Side-chain replacements in a nanobody designed against a phage deoxyribonucleotidase

The target is the 5'(3')-deoxyribonucleotidase of Bacillus phage SPbeta.

Target sequence: MKKVIAIDMDQVLADLLSDWVAYINTYDDPFLKEKDILCWDIKKYTNTNNNVYRHLDYDLFRNLNVIEGSQRVTKELMKKYEVYVVTTATNHPDSLKAKLEWLTEYFPFIPHSNVVLCGNKNIIKADIMIDDGIHNLESFEGMKILFDAPHNRNENRFIRVMNWEEIERKLL

Starting nanobody, numbered sequentially rather than by an antibody scheme: EVQLVESGGGLVQPGGSLRLSCAASGFTFTEKADYWVRQAPGKGLEWVSEISGYSGTTKYADSVEGRFTISRDNAKNTLYLQMNSLRPEDTAVYYCAKVIRDLGPTSTAYTSRGQGTLVTVSS

Backbone model:
Amino acid sequence: MKKVIAIDMDQVLADLLSDWVAYINTYDDPFLKEKDILCWDIKKYTNTNNNVYRHLDYDLFRNLNVIEGSQRVTKELMKKYEVYVVTTATNHPDSLKAKLEWLTEYFPFIPHSNVVLCGNKNIIKADIMIDDGIHNLESFEGMKILFDAPHNRNENRFIRVMNWEEIERKLL
Amino acid sequence: EVQLVESGGGLVQPGGSLRLSCAASGFTFTEKADYWVRQAPGKGLEWVSEISGYSGTTKYADSVEGRFTISRDNAKNTLYLQMNSLRPEDTAVYYCAKVIRDLGPTSTAYTSRGQGTLVTVSS
Repeated sequence: MKKVIAIDMDQVLADLLSDWVAYINTYDDPFLKEKDILCWDIKKYTNTNNNVYRHLDYDLFRNLNVIEGSQRVTKELMKKYEVYVVTTATNHPDSLKAKLEWLTEYFPFIPHSNVVLCGNKNIIKADIMIDDGIHNLESFEGMKILFDAPHNRNENRFIRVMNWEEIERKLL
Repeated sequence: EVQLVESGGGLVQPGGSLRLSCAASGFTFTEKADYWVRQAPGKGLEWVSEISGYSGTTKYADSVEGRFTISRDNAKNTLYLQMNSLRPEDTAVYYCAKVIRDLGPTSTAYTSRGQGTLVTVSS
């Protein structure tokens, strides 16, 4: 029986932070740098009164860049593991549609029955979780792999991977 | 690098109209979105309007909705802002901005913003 891997979408498969920072920088001065964002409360690192969360919409999520190596390594993982993509629902139904369409385009080898859209990941049962979010790993019971990002850089409680090549070496 | 040059600013009476232009040049790139932002005297940058590079969907700040229209001419690589029913509080330096990705699926996004053009709405 294959072990089950739960893989986060945002900042693990799809590069949310790069796009979000670029949109904020149309009106933020000085320009926000991705590396300086040390927590998900991104507003703390801006100098603007504009609503930075307005960018989290259909167009943003539909058009995110793919994180390097994620497509190839995920495809290889599916030979050995049962792979699920588990992503947090947003308050905007159109962003959920965008996430599903994005996965269909860039990860067509993952069946839709293996995609989980949920508000809270603590009910997810799997053997391995790959996630950039500290709170998701804290509540998970299984092997916890922290995918490196600026907002988790100071965390040292979990197995850290810097990229998809390190995941390949650890799990394949 | 993308270069952006705004034009069309000037002095106009309340209730008047202006059309701003933003000419873009530079290396080949994929646009994610185009923006107009403004900075009133003594204030920070304010988001004004957006047009999506993907869908062409337009969005406006509440303060300008119904009065301003963003548009783009891809053949001329030029962004426009039609400003009607201008008010003294619209007085600002107006900047165009672009969110851009170089070619390739792993390229990061970045922002280019022009030098600005002054709009003064005054009797």

All structures and binding outcomes described here are computed predictions, not measurements.

Trial 1 changes Thr111 to Met in the binder's CDR3 loop. The threonine hydrogen-bonds to the backbone of target Ala22 and rests against target Asn25, Thr26 and Phe31. The replacement is predicted to be deleterious. Methionine lies against all four residues but makes no hydrogen bond, and binder Arg113 loses its salt bridge to target Asp29. Hydrophobic bulk is probably a poor substitute for the hydroxyl here. The starting design remains the incumbent, the best design so far.

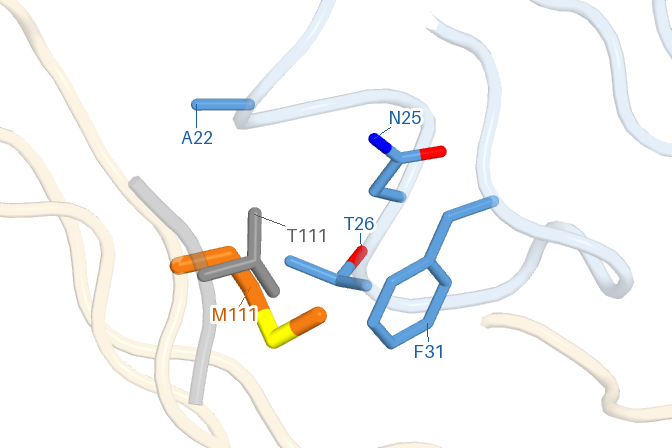
Binder Thr111 (gray) to Met (orange), with target Ala22, Asn25, Thr26 and Phe31 in blue. Throughout, dashed lines are the polar contacts of just the one model drawn; only those that persist from model to model count as bonds in the text.

Trial 2 changes Thr108 to Lys, also in CDR3, where the threonine only grazes target Ser18 and Asn65. This is expected to enhance affinity. The lysine forms salt bridges with target Asp15 and Glu34, suggesting that its length and positive charge exploit an acidic pair beyond threonine's reach. Lys108 is carried forward.

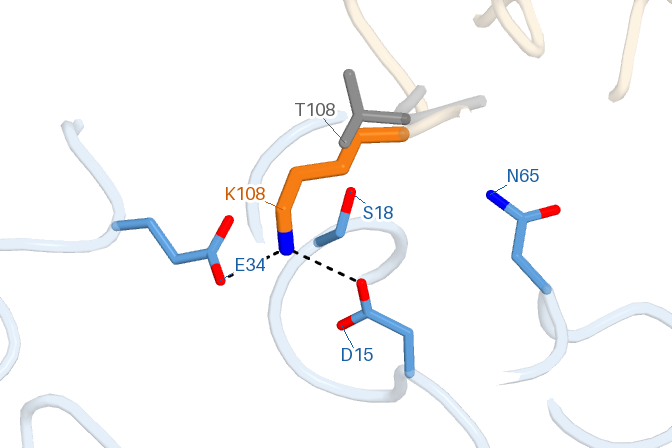
Binder Thr108 to Lys, with target Asp15, Ser18, Glu34 and Asn65.

Trial 3 changes binder Thr111 to Pro, again replacing the residue that hydrogen-bonds to the backbone of target Ala22. The predicted effect is probably negative. Proline keeps the same neighbors but has no hydrogen-bond donor, and binder Ala33 and Tyr35 lose contact with target Tyr23. The missing bond, shared with the methionine variant, is a plausible cause. Thr111 stays.

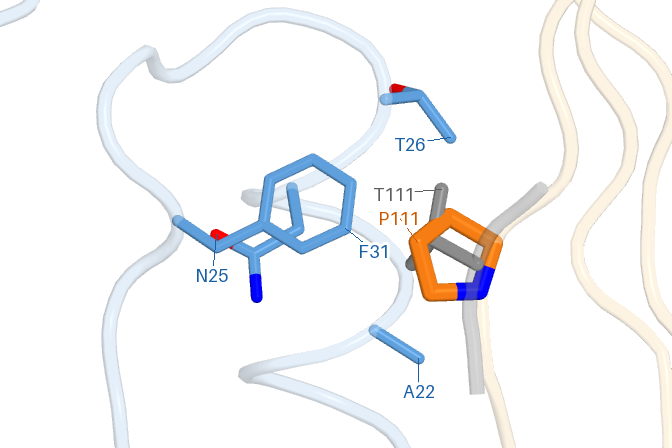
Binder Thr111 to Pro, with target Ala22, Asn25, Thr26 and Phe31.

Trial 4 changes Tyr110 to Arg at a CDR3 position in marginal contact with target Ala22. The replacement is predicted to be neutral. Arginine makes the same glancing contact and finds no acidic partner, so its charge apparently adds little. The incumbent is unchanged.

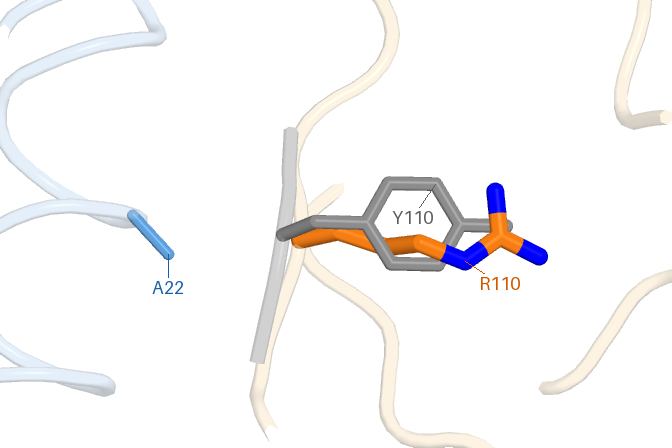
Binder Tyr110 to Arg, with target Ala22.

Trial 5 changes Tyr35 to Thr in CDR1. The tyrosine ring lies against Tyr23 and Thr26 on a target helix. The replacement is predicted to be severely damaging. The variant cannot be placed reliably on the target, so its contacts are unknown. A reasonable inference is that threonine is too small to cover the surface that an aromatic ring buries. Tyr35 is retained.

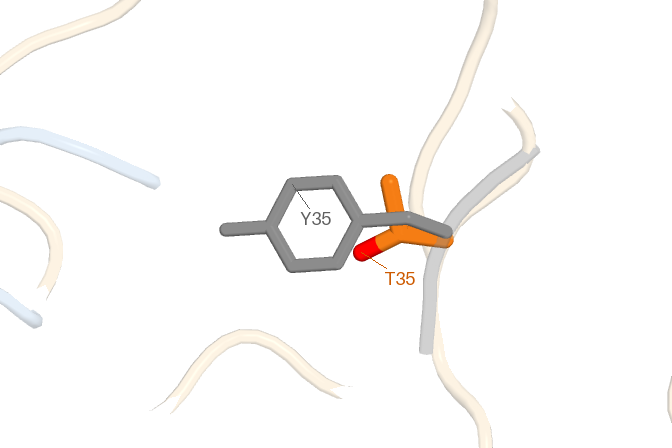
Binder Tyr35 to Thr, with the previous binder superposed on the new pose and no target residue near enough to draw.

Trial 6 changes binder Lys108 to Leu, replacing the partner of target Asp15 and Glu34. The variant underperforms in silico. Leucine forms neither salt bridge and merely brushes target Asp15, Ser18 and Asn65. With both threonine and leucine falling short of lysine, positive charge looks more useful here than added bulk. The incumbent keeps Lys108.

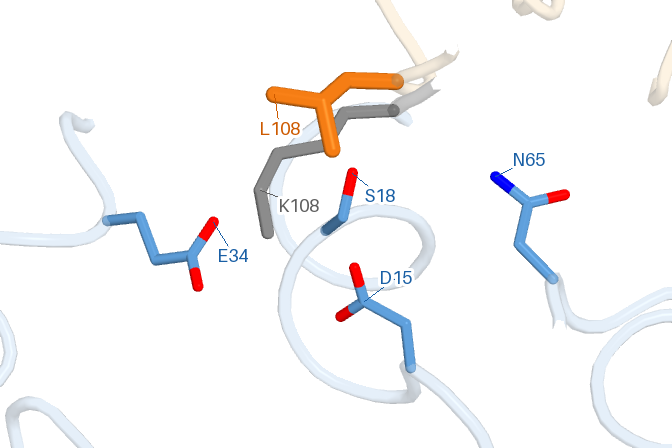
Binder Lys108 to Leu, with target Asp15, Ser18, Glu34 and Asn65.

Trial 7 combines Gly104 to Asp with Tyr110 to Gln, both in CDR3. The glycine has no persistent target contact, and the tyrosine just reaches target Ala22. Together they are predicted to be beneficial. Neither new residue engages the target steadily, but in CDR2, Tyr54 gains a hydrogen bond to target Arg62 and contact with target Tyr58, while Ser52 settles against target Asp59. Binder Ala109 loses a backbone hydrogen bond to target Ser18. The benefit may be indirect, perhaps through loop conformation, and cannot be assigned to either replacement alone. Both enter the incumbent.

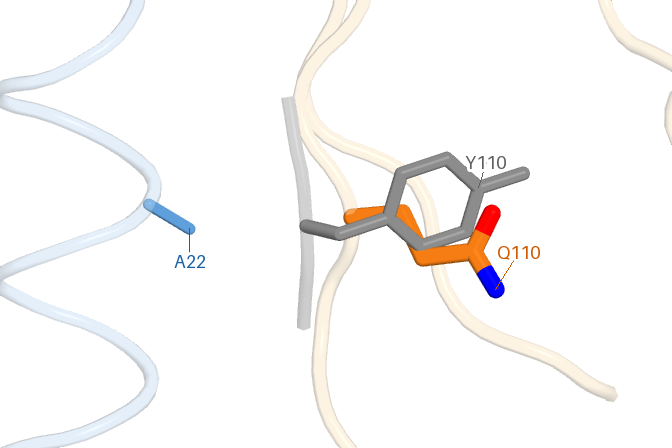
Binder Tyr110 to Gln, with target Ala22.

Trial 8 pairs Tyr35 to Trp with Ser107 to Thr in the binder. The tyrosine contacts target Tyr23, Thr26 and His55, and the serine's backbone hydrogen-bonds to target Asn65. The pair is predicted to be tolerated, without gain, and is not adopted. Tryptophan loses His55 but still covers Tyr23 and Thr26, and threonine preserves the backbone bond. Set beside trial 5, this suggests that position 35 needs a large aromatic side chain, though not necessarily tyrosine.

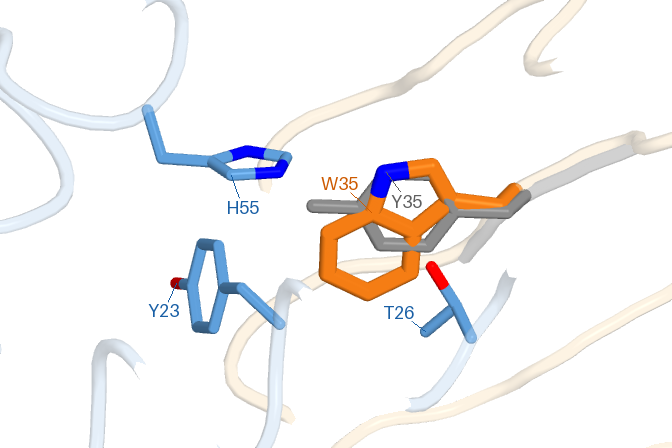
Binder Tyr35 to Trp, with target Tyr23, Thr26 and His55.

Trial 9 changes Lys32 to Asn in CDR1 and Val99 to Phe in CDR3. The lysine forms a salt bridge with target Asp19, touches target Tyr23, and hydrogen-bonds to target Asn65 and the backbone of Asn63. The valine sits against target Ala22 and Tyr23. The combination is expected to reduce affinity sharply and is discarded. Asparagine, shorter and uncharged, keeps only faint contacts. Phenylalanine retains valine's neighbors and extends to Asp19, while binder Arg101 takes over the bonds to Asp19 and Asn63. Loss of the lysine's network, crowding by the ring, or both could be responsible.

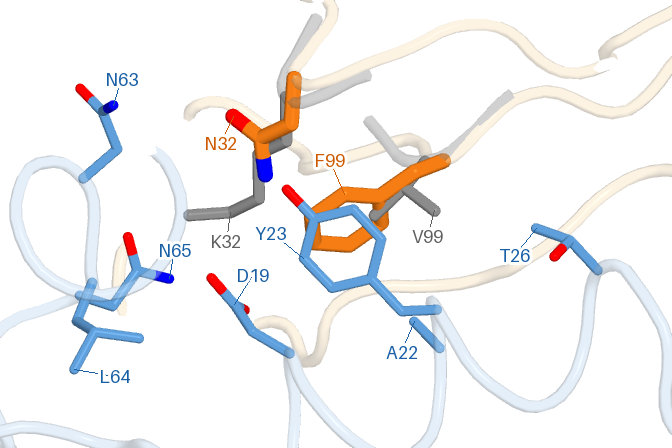
Binder Lys32 to Asn and Val99 to Phe, with target residues including Asp19, Ala22, Tyr23, Asn63 and Asn65.

Trial 10 changes Asp102 to Gly at a CDR3 position with no lasting target contact. The predicted effect is negligible. Glycine also stays clear of the target, and a salt bridge appearing between binder Glu50 and target Arg54 brings no evident advantage. Asp102 remains.

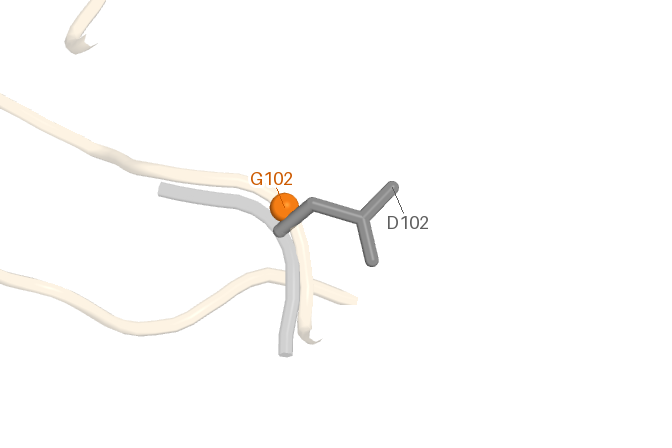
Binder Asp102 to Gly, with no target residue near enough to draw.

Trial 11 changes Phe29 to Tyr in CDR1, where the phenylalanine has no regular partner on the target. This is predicted to be neutral. Tyrosine finds no partner either, which probably explains why the added hydroxyl matters so little. The incumbent stands.

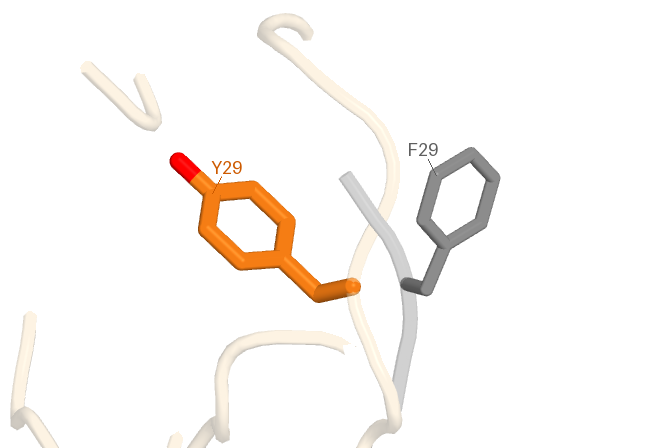
Binder Phe29 to Tyr, with no target residue in range.

Trial 12 changes Glu31 to Leu, at another CDR1 position without sustained target contact. The variant slightly outperforms the incumbent in silico. Leucine likewise makes no stable contact, so the interface contacts do not explain this small gain. Leu31 is carried forward.

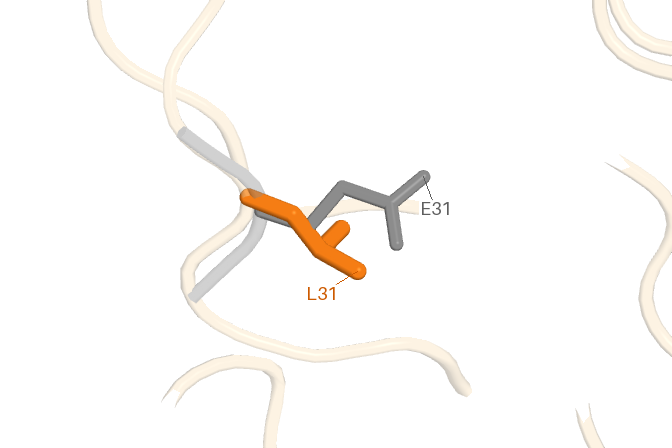
Binder Glu31 to Leu, with no target residue close enough to show.

Trial 13 repeats binder Phe29 to Tyr, now with Leu31 nearby and the phenylalanine still outside the interface. Again the replacement is predicted to be neutral. Tyrosine remains unengaged, and although binder Tyr35 gains a hydrogen bond to target His55 and binder Leu45 meets target Asp29, these shifts seem to count for little. Phe29 stays.

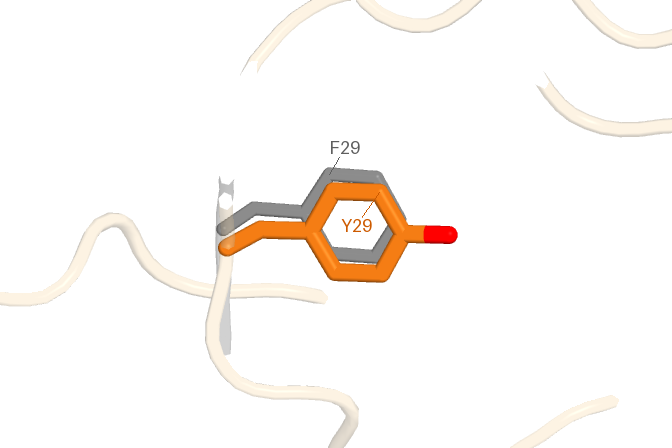
Binder Phe29 to Tyr, with no target residue near enough to appear.

Trial 14 changes Thr106 to Met in CDR3. The threonine rests on Val66 and Glu68 in a target loop. The predicted effect is negative. Methionine keeps Val66 but loses Glu68, and target Asn65 loses its hydrogen bond with binder Lys32 and its contact with binder Arg101. The longer side chain may disturb the fit between the two loops. Thr106 is retained.

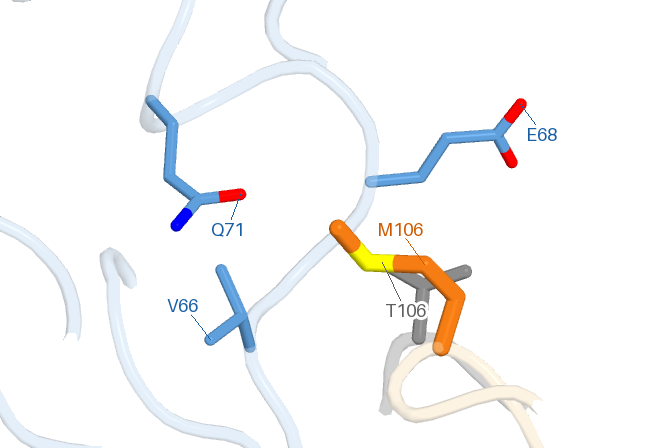
Binder Thr106 to Met, with target Val66, Glu68 and Gln71.

Trial 15 changes the adjacent binder Pro105 to Trp. The proline shares a backbone-to-backbone hydrogen bond with target Val66 and leans on target Tyr106. This is predicted to be deleterious. Tryptophan only skims target Asn65, Val66 and Tyr106, the backbone bond disappears, and binder Thr106 loses contact with Val66. Proline's compact, rigid ring probably holds CDR3 in a shape that lets the backbones pair. The incumbent keeps it.

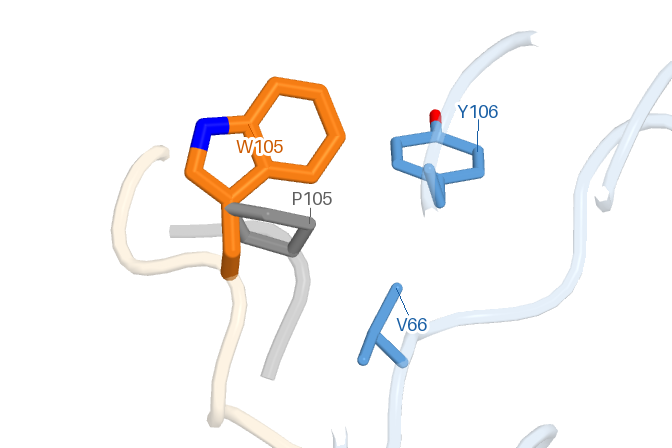
Binder Pro105 to Trp, with target Val66 and Tyr106.

Trial 16 changes Tyr54 to Arg in CDR2. The tyrosine lies against target Arg62 and Asn63 and hydrogen-bonds to the former. The replacement is predicted to be tolerated, with no net benefit. Arginine keeps both neighbors, hydrogen-bonds to Asn63 and forms a salt bridge with target Glu105, but it also brings positive charge close to Arg62. Attraction and repulsion may roughly cancel. Tyr54 stays.

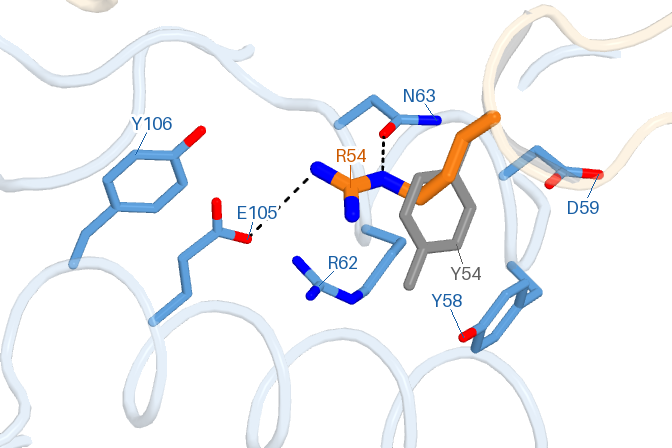
Binder Tyr54 to Arg, with target residues including Arg62, Asn63 and Glu105.

Trial 17 combines Tyr54 to Val with Arg101 to Gln in the binder. The tyrosine engages target Arg62 and Asn63, and the CDR3 arginine rests against target Asn65. The variant slightly underperforms in silico. Valine contacts Asn63 but not Arg62, whereas glutamine keeps Asn65 and adds a hydrogen bond to it. Losing Arg62 may outweigh that new bond, although the two effects cannot be separated. Neither replacement is kept.

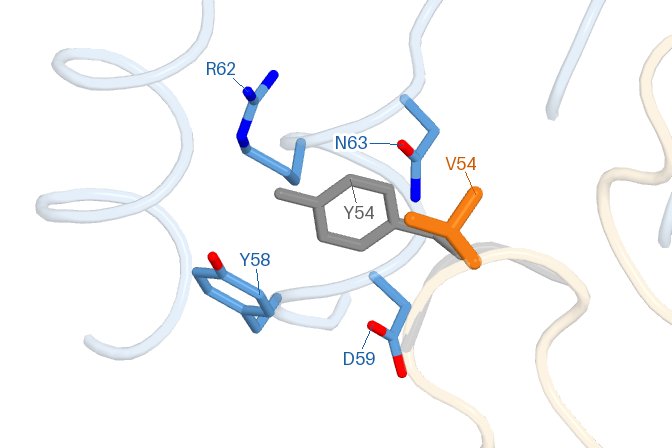
Binder Tyr54 to Val, with target Tyr58, Asp59, Arg62 and Asn63.

The best design overall is the incumbent established in trial 12. It carries Glu31 to Leu, Gly104 to Asp, Thr108 to Lys and Tyr110 to Gln. It far outperforms the starting design in silico, and its interface is predicted with confidence.

Final sequence: EVQLVESGGGLVQPGGSLRLSCAASGFTFTLKADYWVRQAPGKGLEWVSEISGYSGTTKYADSVEGRFTISRDNAKNTLYLQMNSLRPEDTAVYYCAKVIRDLDPTSKAQTSRGQGTLVTVSS

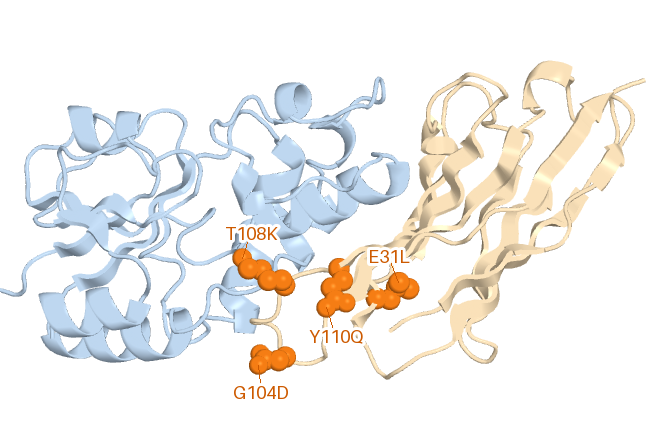
The whole final complex, with the target pale blue, the binder pale orange and side chains that differ from the start as orange spheres.

The predictions favor a binder that covers the target's helical surface from Ala22 to Tyr27 with aromatic and compact nonpolar side chains. Binder position 35 appears to need a large ring, tyrosine or tryptophan, supported by Ala33, Ala97 and Val99, while framework Leu45 and Trp47 cover target Tyr27. Binder position 111 favors threonine, which can both pack and hydrogen-bond to the target backbone.

Around this patch, the predictions favor positive charges that reach acidic partners: binder Lys108 for target Asp15 and Glu34, and probably binder Lys32 for target Asp19. Along the target loop from Asn65 to Glu68, they favor compact CDR3 residues, with proline at 105, threonine at 106 and serine or threonine at 107. Binder position 54 accepts tyrosine or arginine, both long enough to reach target Arg62 and able to form hydrogen bonds. Binder Leu31 and the pair Asp104 and Gln110 are also favored, although no direct contact explains why.

The changes to avoid, on these predictions, are shrinking binder residue 35, removing the charge at 108, giving up the hydrogen bond at 111, adding bulk at 105 or 106, and combining the loss of Lys32 with a large ring at 99.